The target is an NAD(P)-binding domain-containing protein from Bacillaceae: MNGKKVIVAGSSGLVGKEVVKQLISDPSCSEIILLVRNNSEIKHPKIKEIFFDFTSYEYEIENLEADSLIICIGTTMKNAQTKEGFKEVDLIIPVKLAKLAIKLNVQNVAIISAMGADSKSSFFYNRVKGEMETQLISLNIKNLTIVRPSLLIGERNEFRFGERMAEKVYTALPFIFPKKYKPIDAGSVARAMIKASFAFSDKQVNIIENSAIHQLSRNS

The starting binder is a 94-residue minibinder: MSKELLDMIGEVIIKFLQILEQYMNYKEDDDDDENDEFREVILEDAKKLKKIFEEVLEKFNEERKDSDSEEYEIIEKYLEIMLEIVEEIIEELE

In silico complex, binder last:
Amino acid sequence: MNGKKVIVAGSSGLVGKEVVKQLISDPSCSEIILLVRNNSEIKHPKIKEIFFDFTSYEYEIENLEADSLIICIGTTMKNAQTKEGFKEVDLIIPVKLAKLAIKLNVQNVAIISAMGADSKSSFFYNRVKGEMETQLISLNIKNLTIVRPSLLIGERNEFRFGERMAEKVYTALPFIFPKKYKPIDAGSVARAMIKASFAFSDKQVNIIENSAIHQLSRNS
Amino acid sequence: MSKELLDMIGEVIIKFLQILEQYMNYKEDDDDDENDEFREVILEDAKKLKKIFEEVLEKFNEERKDSDSEEYEIIEKYLEIMLEIVEEIIEELE
């Protein structure tokens, strides 16, 4: 079995770190190509870093071969500071990366989205994610997988009120709180994205909802 | 409880948790002038969420007439607490 070559964008984020970690340990993966702004300080025989300007109008990369592109690009409104900054990271850059995959003849693209992504949503965050999905679906990507996690479980010891409230509600209302909304850890999301990147599928577009992410993590 | 209502409740709770997290992040960095768009996004989303909570509570009260259970009292209490928090967020950001 030939080893897989995987391009990863957003390797410094919560999910992206888990993707790289799991790909390093995966015997079916032979090469990990990180698109980075800065040195990741991760050193491993499988890892190759390419300095990459995500803000360029068009990406000029040639002679790069890969089986899959995994896009873990995302920001928060706090970090983006503006609606346009948020859209740049969560909508425009992912679309440009998907177009790059087409130019490079990369057959499989997996992208992290969010539960409730809907281009017609009245909620800003979900509308931006939905617009991103709509634009990626409209491209001629051979195999596109969209992963829609619920609230990601943080790993810091810092005060995370929303995460604690979610855990309290889920514990207090086990019969009523639908499992499809259960918060999910970054490792499980990463596993789902990697499985999708290595799977052969006849479908052009595959959407993995939060409940399916939980089911995949139980089955390892 | 009907599957429709249960789904509505689940959706409104996750939206609440998402907006609450954004609001807590906003409050931790008190840079007034530089956060105006962040404040506006949170405020607009909180107002929409309040309306949805009110619709969920209205449908919840309709189904309560046809059912008597401790589950309904617990769910109602959590929904009302979350709505009160949303209303507080709106008042602080307006």
């Amino acid at each position: 079995m030939n080893g897989k070559k995987v391009i990863v964008a957003g390797s410094s984020g919560l999910v992206g770190k888990e993707v790289v970690k799991q790909l390093i340990s995966d015997p079916s993966c032979s090469e990990i190509i990180l698109l980075v702004r800065n040195n990741s300080e991760i050193k491993h025989p499988k890892i190759k870093e390419i300095f990459f300007d995500f803000t360029s109008y068009e990406y000029e990369i040639e002679n790069l071969e890969a089986d899959s592109l995994i896009i873990c690009i995302g920001t928060t409104m706090k970090n983006a500071q503006t609606k346009e900054g948020f859209k740049e990271v969560d909508l425009i850059i992912p679309v440009k990366l998907a177009k790059l995959a087409i130019k490079l003849n990369v057959q499989n693209v997996a992208i992290i989205s969010a539960m409730g992504a809907d281009s017609k949503s009245s909620f800003f965050y979900n509308r931006v994610k939905g617009e991103m999905e709509t634009q990626l679906i409209s491209l001629n990507i051979k195999n596109l997988t969209i992963v829609r996690p619920s609230l990601l479980i943080g790993e810091r010891n810092e005060f995370r009120f929303g995460e604690r409230m979610a855990e309290k509600v889920y514990t207090a209302l086990p019969f009523i709180f639908p499992k499809k909304y259960k918060p999910i850890d970054a490792g499980s999301v990463a596993r789902a994205m990697i499985k999708a990147s290595f799977a052969f599928s006849d479908k052009q577009v595959n959407i993995i909802e939060n409940s399916a992410i939980h089911q995949l993590s139980r089955n390892s | 409880m009907s599957k429709e209502l249960l789904d509505m409740i689940g959706e409104v709770i996750i939206k609440f948790l998402q907006i609450l997290e954004q609001y807590m992040n906003y409050k931790e960095d008190d840079d007034d002038d530089e956060n105006d768009e962040f404040r506006e996004v949170i405020l607009e989303d909180a107002k929409k969420l309040k309306k949805i909570f009110e619709e969920v509570l209205e449908k919840f009260n309709e189904e309560r007439k046809d059912s008597d259970s401790e589950e309904y009292e617990i769910i109602e209490k959590y929904l009302e607490i979350m709505l009160e928090i949303v209303e507080e967020i709106i008042e602080e950001l307006e």

The binder's three helices meet a largely hydrophobic site. They cover the target's Phe123 and Phe124 and a stretch from Phe161 to Tyr181, with the target's Lys78, Lys83 and Arg160 offering positive charge nearby. All structures and outcomes here are computed predictions, not measurements. Every change is to the binder, and the starting sequence serves as the current lead until something beats it.

Is predicted binding diminished in the E37D, R39D, E73R design? The binder's Glu37 touches the target's Thr82 and hydrogen-bonds to the backbone of its Lys83. The other two positions make no lasting contact.

Result: No, predicted binding is undiminished, and the current lead stays. The shorter Asp37 loses the hydrogen bond and only grazes the target's Gln81 and Thr82, so that bond seems dispensable.

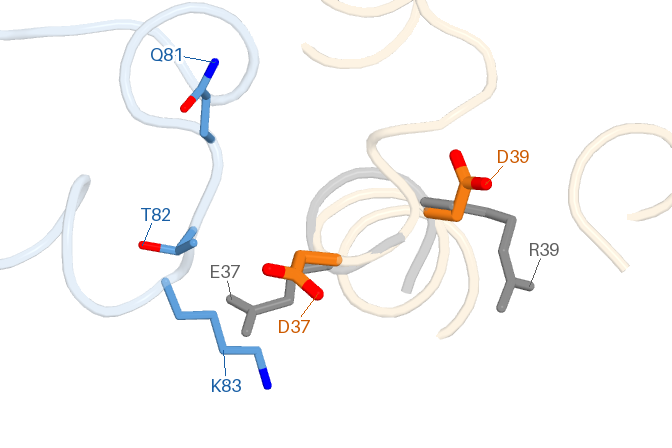
E37D and R39D with target Gln81, Thr82 and Lys83; old side chains are gray, new ones orange and target residues blue. These views use one predicted model apiece and draw its polar contacts as dashes; the discussion ignores those that don't recur across predictions.

Should L20F be avoided? Leu20, in the binder's first helix, rests against the target's Phe161.

Result: No, it boosts predicted binding and becomes the current lead. Phe20 reaches the target's Met165 as well as Phe161, probably because a broad ring covers this greasy patch more fully. The binder's Glu28 also gains a salt bridge to the target's Arg160.

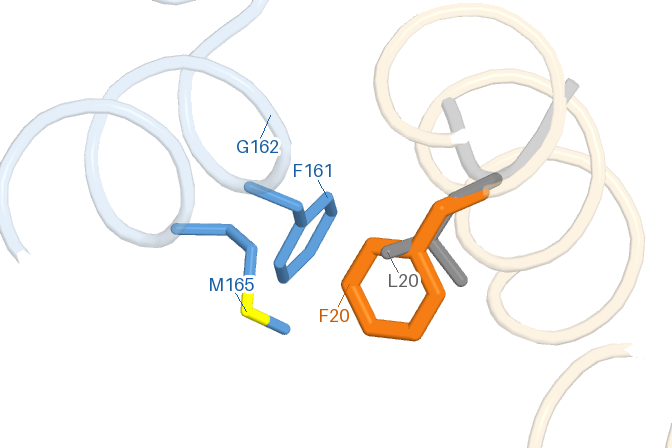
L20F with target Phe161, Gly162 and Met165.

Does modelled binding survive G10A and L17F intact? The binder's Gly10 only brushes the target's Ile176 and Tyr181, while Leu17 lies against the target's Leu151, Met165 and Ala166.

Result: No, it is predicted to weaken, and both changes are dropped. Ala10 meets the target's Tyr181, and Phe17 adds its Gly162 and Val169. However, the binder's Phe20 loses its Met165 contact, and backbone hydrogen bonds from its Asp7 and Glu21 disappear. The added bulk may unsettle neighboring contacts.

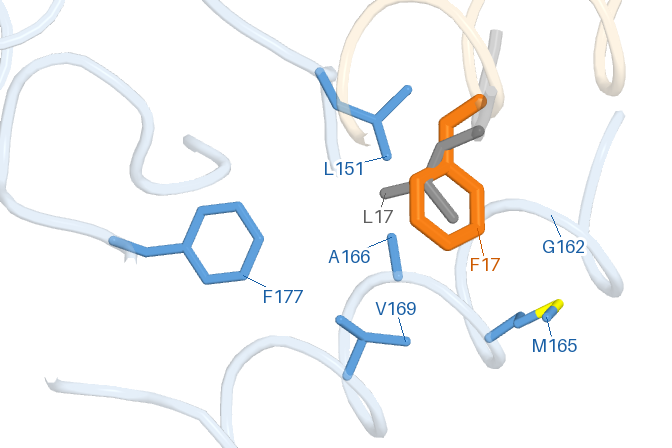
L17F with target Leu151, Gly162, Met165, Ala166, Val169 and Phe177.

If G10A, E21F and N25D were the only differences from the current lead, would computed binding remain the same? The binder's Gly10 has little contact, and Asn25 skims the target's Lys78 and Phe161. Glu21 touches the target's Phe159 and Phe161 and hydrogen-bonds to the backbone at Phe161 and Gly162.

Result: No, predicted binding increases, and all three carry forward. Ala10 nestles against the target's Phe177 and Tyr181, Phe21 against its Leu151 and Gly162, and Asp25 against its Lys78. Extra nonpolar contact and an acid beside a lysine could both help, though their shares cannot be separated.

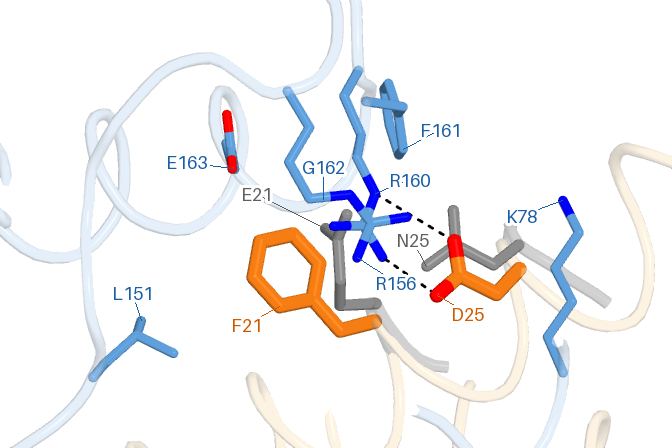
E21F and N25D with target Lys78, Leu151, Arg156 and Arg160 through Glu163.

Is the N35Y, I74L design predicted to bind more weakly than the current lead, or more strongly? Asn35, in a binder loop, touches the target's Gln81. Ile74, in the third helix, just reaches the target's Leu173.

Result: More weakly, by prediction, so neither is kept. Tyr35 still meets Gln81, and Leu74 sits more firmly against Leu173. These contacts do not explain the decline.

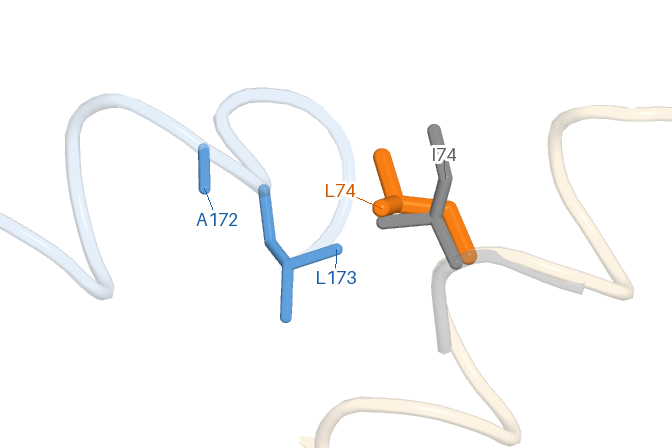
I74L with target Ala172 and Leu173.

Is modelled binding diminished by E11F, I19M and N35F? The binder's Glu11 touches and hydrogen-bonds to the target's Tyr181, Ile19 contacts the target's Phe123, and Asn35 meets its Gln81.

Result: Yes, predicted binding is diminished, and the design is set aside. Phe11 touches Tyr181 and Phe123 but cannot form the hydrogen bond. Met19 loses hold of the target, while Phe35 stays with Gln81. The lost bond is one plausible cause.

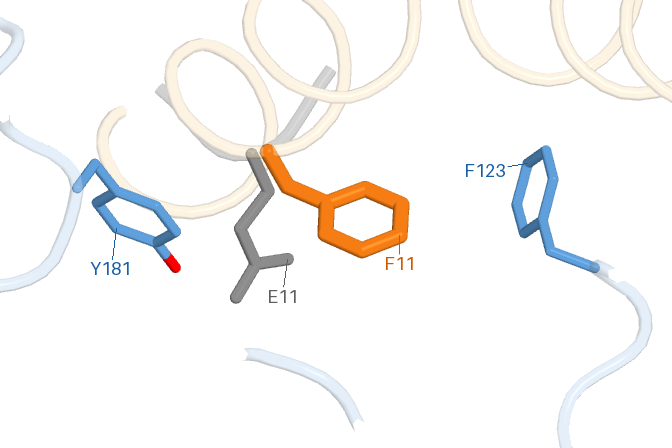
E11F with target Phe123 and Tyr181.

Should D25E and E44Y be avoided? The binder's Asp25 lies against the target's Lys78, and Glu44, in the second helix, grazes the target's Lys83.

Result: Not necessarily; the pair is predicted to be neutral and is not adopted. Glu25 keeps both the negative charge and the Lys78 contact, while Tyr44 merely brushes the target's Ser122. Either acid seems to serve at position 25.

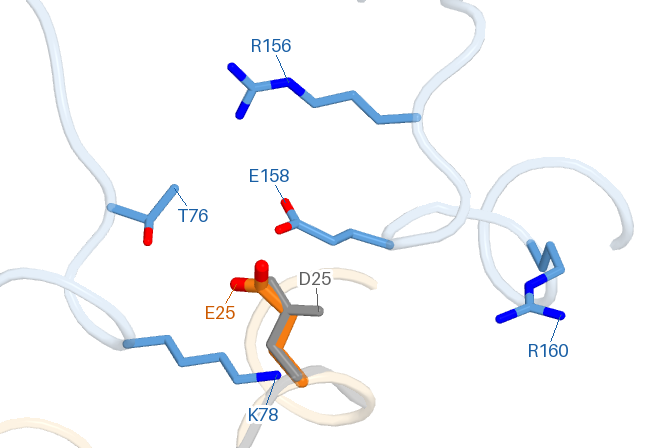
D25E with target Thr76, Lys78, Arg156, Glu158 and Arg160.

Does predicted binding survive E11M, D25N and E71L intact? The binder's Glu11 hydrogen-bonds to the target's Tyr181, Asp25 touches its Lys78, and Glu71 touches its Phe175.

Result: No, modelled binding weakens, and the current lead stands. Each new side chain keeps its partner, with Asn25 also reaching the target's Phe159. But Met11 gives up the hydrogen bond, and Asn25 removes a negative charge beside a lysine. Either could matter.

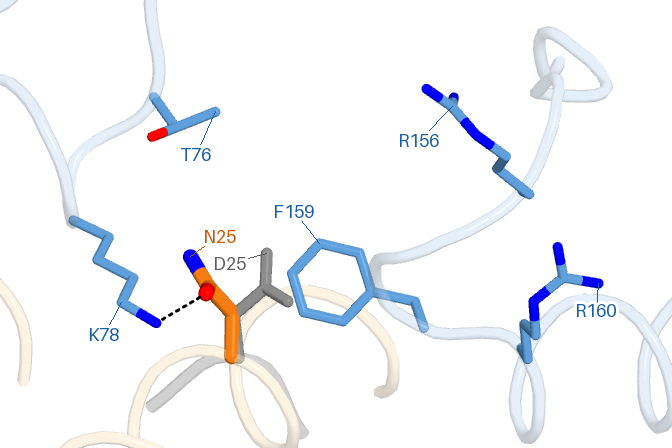
D25N with target Thr76, Lys78, Arg156, Phe159 and Arg160.

With L17Y, I19E and K48H as the only differences, would computed binding remain the same? The binder's Leu17 contacts the target's Leu151, Met165 and Ala166, and Ile19 contacts its Phe123. Lys48 lies along the target's Ser122 and Phe123, hydrogen-bonding to the serine's backbone.

Result: Yes, predicted binding stays about the same, so nothing carries forward. Tyr17 gains a hydrogen bond to the target's Gly162 backbone, Glu19 loses contact, and His48 keeps both neighbors without the bond. The binder's Glu11 loses its hydrogen bond too, so that bond is evidently not essential. Gains and losses may cancel.

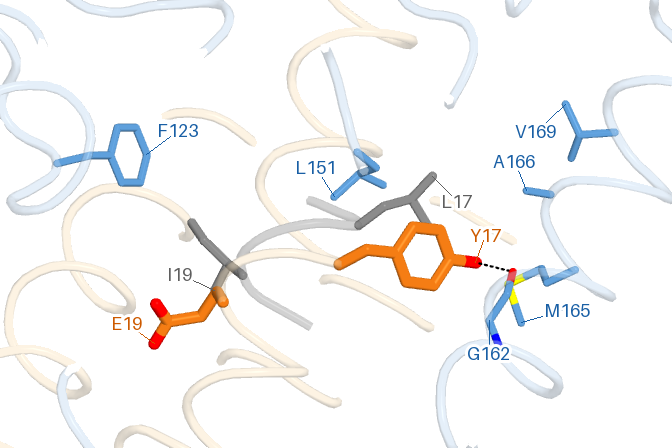
L17Y and I19E with target Phe123, Leu151, Gly162, Met165, Ala166 and Val169.

Would the L17E, F21N, F38M design be expected to bind more weakly or more strongly? The binder's Leu17 and Phe21 share the target's Leu151, with Leu17 also on its Met165 and Ala166 and Phe21 on its Gly162. Phe38 leans on the target's Met77 and Lys78.

Result: Far more weakly, the prediction says, and all three are discarded. Glu17 hydrogen-bonds to the target's Glu163 backbone and Asn21 to its Arg160, while Met38 trades the target's Lys78 for Gln81 through Lys83. The new bonds probably cannot repay lost hydrophobic cover and the cost of putting a charge beside Leu151 and Glu163.

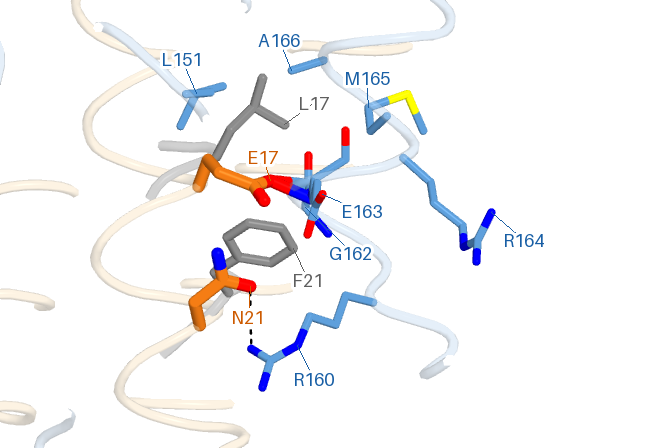
L17E and F21N with target Leu151, Arg160 and Gly162 through Ala166.

Is computed binding diminished by F38Y, D45M and K48M? In the binder's second helix, Phe38 contacts the target's Met77 and Lys78. Asp45 and Lys48 both touch the target's Phe123 and hydrogen-bond to its backbone, at Phe124 and Ser122 respectively.

Result: Yes, predicted binding falls sharply, and the current lead remains. No reliable bound arrangement emerges, so there are no new contacts to read. Losing both backbone bonds at once may contribute, but no single change can be blamed.

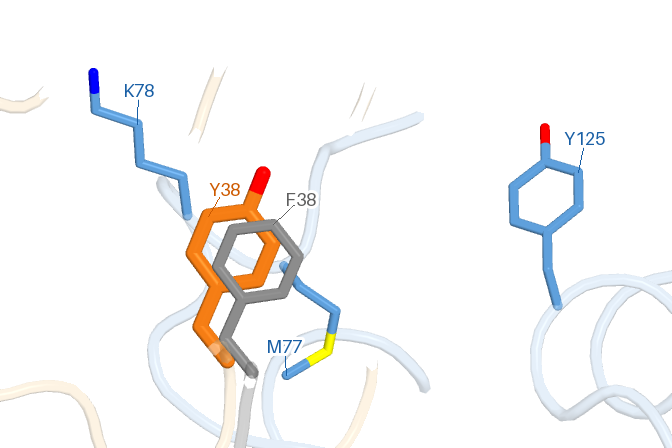
F38Y with target Met77, Lys78 and Tyr125.

Should K15Q and K48V be avoided? Both binder lysines touch the target's Phe123. Lys15 hydrogen-bonds to the target's Asn126, and Lys48 to its Ser122 backbone.

Result: No, together they boost predicted binding and give the new current lead. Both hydrogen bonds go, yet Gln15 still touches Phe123, and Val48 touches Ser122 and Phe123. Uncharged side chains may suit that aromatic ring better. The binder's Glu28 also gains a salt bridge to the target's Lys78.

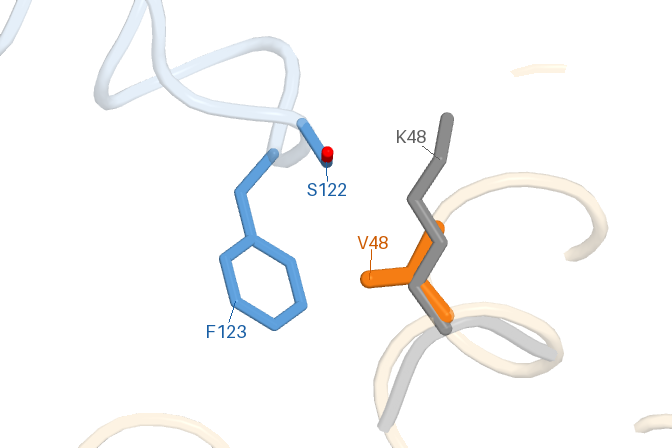
K48V with target Ser122 and Phe123.

Does modelled binding survive F38M and V48L intact? The binder's Phe38 rests on the target's Met77 and Lys78, and Val48 on its Ser122 and Phe123.

Result: No, it is expected to weaken, and neither is retained. Leu48 keeps the same partners, but Met38 swaps Lys78 for the target's Gln81, and the binder's Glu28 loses its bridge to Lys78. A flexible methionine may support that lysine less well than a flat ring does.

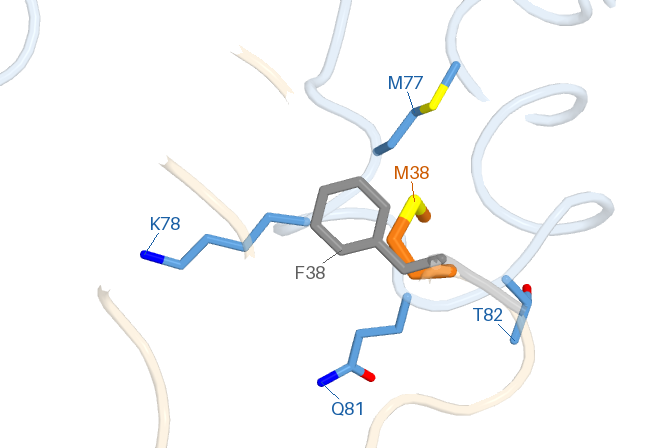
F38M with target Met77, Lys78, Gln81 and Thr82.

If E34K were the only difference from the current lead, would computed binding remain the same? Glu34 sits in a binder loop with no consistent target contact.

Result: Yes, predicted binding is much the same, and the change is not kept. Lys34 also stays clear of the target, which is probably why reversing the charge matters so little.

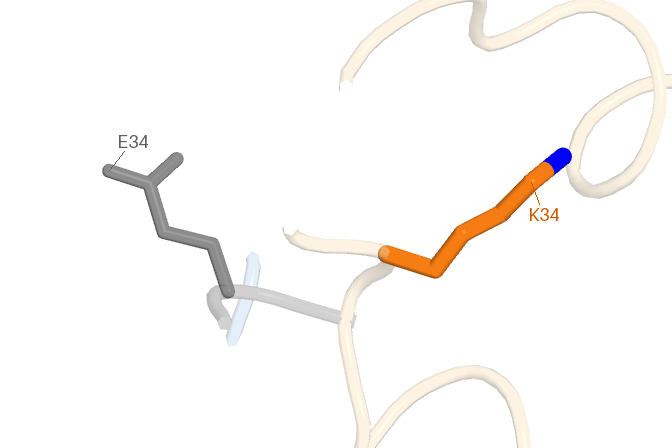
E34K, with the old binder laid onto the new pose and no target residue close enough to draw.

Is the M24E, N35Y, I75T design predicted to bind more weakly or more strongly? The binder's Met24 contacts the target's Phe161, Asn35 now only skims its Gln81, and Ile75 lies against its Phe175 and Ile176.

Result: More strongly, by prediction, and it becomes the current lead. Glu24 touches the target's Arg160 and hydrogen-bonds to the backbone of its Phe161 and Gly162. The binder's Asp25 and Glu28 both gain salt bridges to Arg160. Tyr35 and Thr75 make only glancing contact, so this polar network is the likeliest explanation, though no change is tested alone.

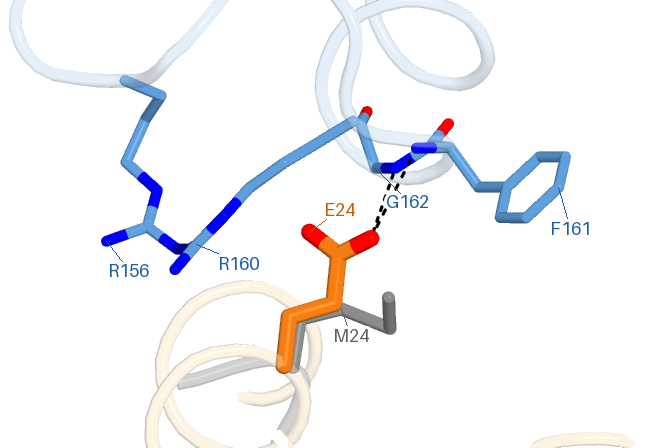
M24E with target Arg156, Arg160, Phe161 and Gly162.

Is modelled binding diminished by L6K, L17F and E92D? The binder's Leu6 touches the target's Ile176, and Leu17 now meets its Leu151, Ala166 and Tyr170. Glu92 makes no regular contact.

Result: No, predicted binding is about level, and the current lead holds. Lys6 still reaches Ile176, and Asp92 stays off the target. Phe17 exchanges Tyr170 for the target's Met165 and Val169, while the binder's Glu24 loses its bond to Phe161. Once again, a ring at position 17 may gain contacts at a neighbor's expense.

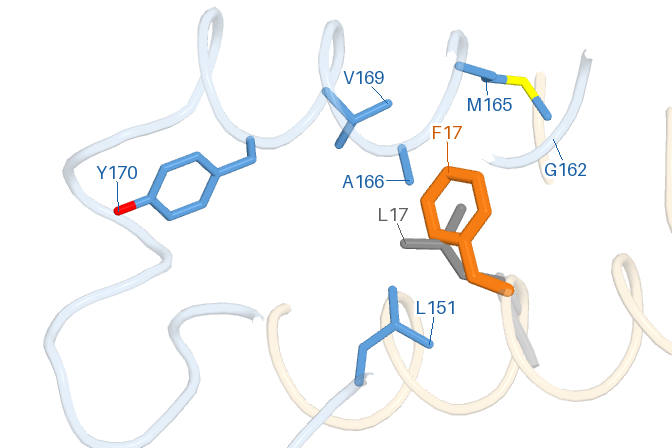
L17F with target Leu151, Gly162, Met165, Ala166, Val169 and Tyr170.

The best design overall carries G10A, K15Q, L20F, E21F, M24E, N25D, N35Y, K48V and I75T. It is predicted to bind far better than the start, with a confidently modelled interface: MSKELLDMIAEVIIQFLQIFFQYEDYKEDDDDDEYDEFREVILEDAKVLKKIFEEVLEKFNEERKDSDSEEYEITEKYLEIMLEIVEEIIEELE

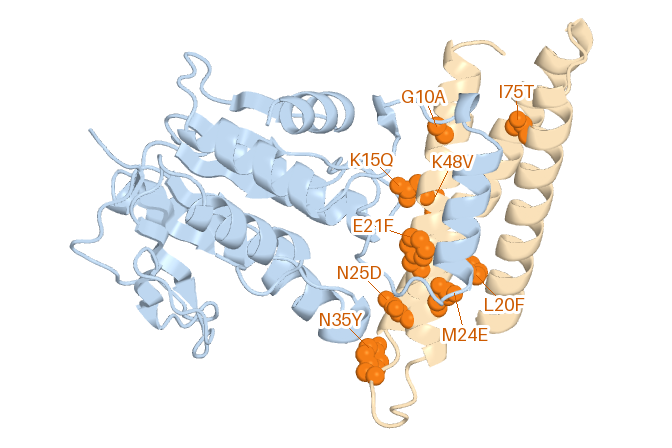
The final complex, with the target pale blue, the binder pale orange and side chains that differ from the start as orange spheres.

So what does this target want? The predictions favor a hydrophobic first helix on the binder: Ala10, Ile13 and Ile14 against the target's Phe177, Leu17 against its Leu151, and Phe20 and Phe21 around its Gly162. Beside these, they favor acids at binder positions 24, 25 and 28, facing the target's Arg160, Lys78 and exposed backbone. On the second helix, they favor Phe38 against the target's Met77 and Lys78, and a compact Val48 and hydrogen-bonding Asp45 beside its Phe123.

Designs that put polar residues at binder positions 17 and 21 together, made position 11 hydrophobic, or replaced Phe38 all lose predicted binding. Each carried other changes, so these are cautions rather than rules. Rings at position 17 bring no predicted gain, and neither does reversing a charge that lies away from the target.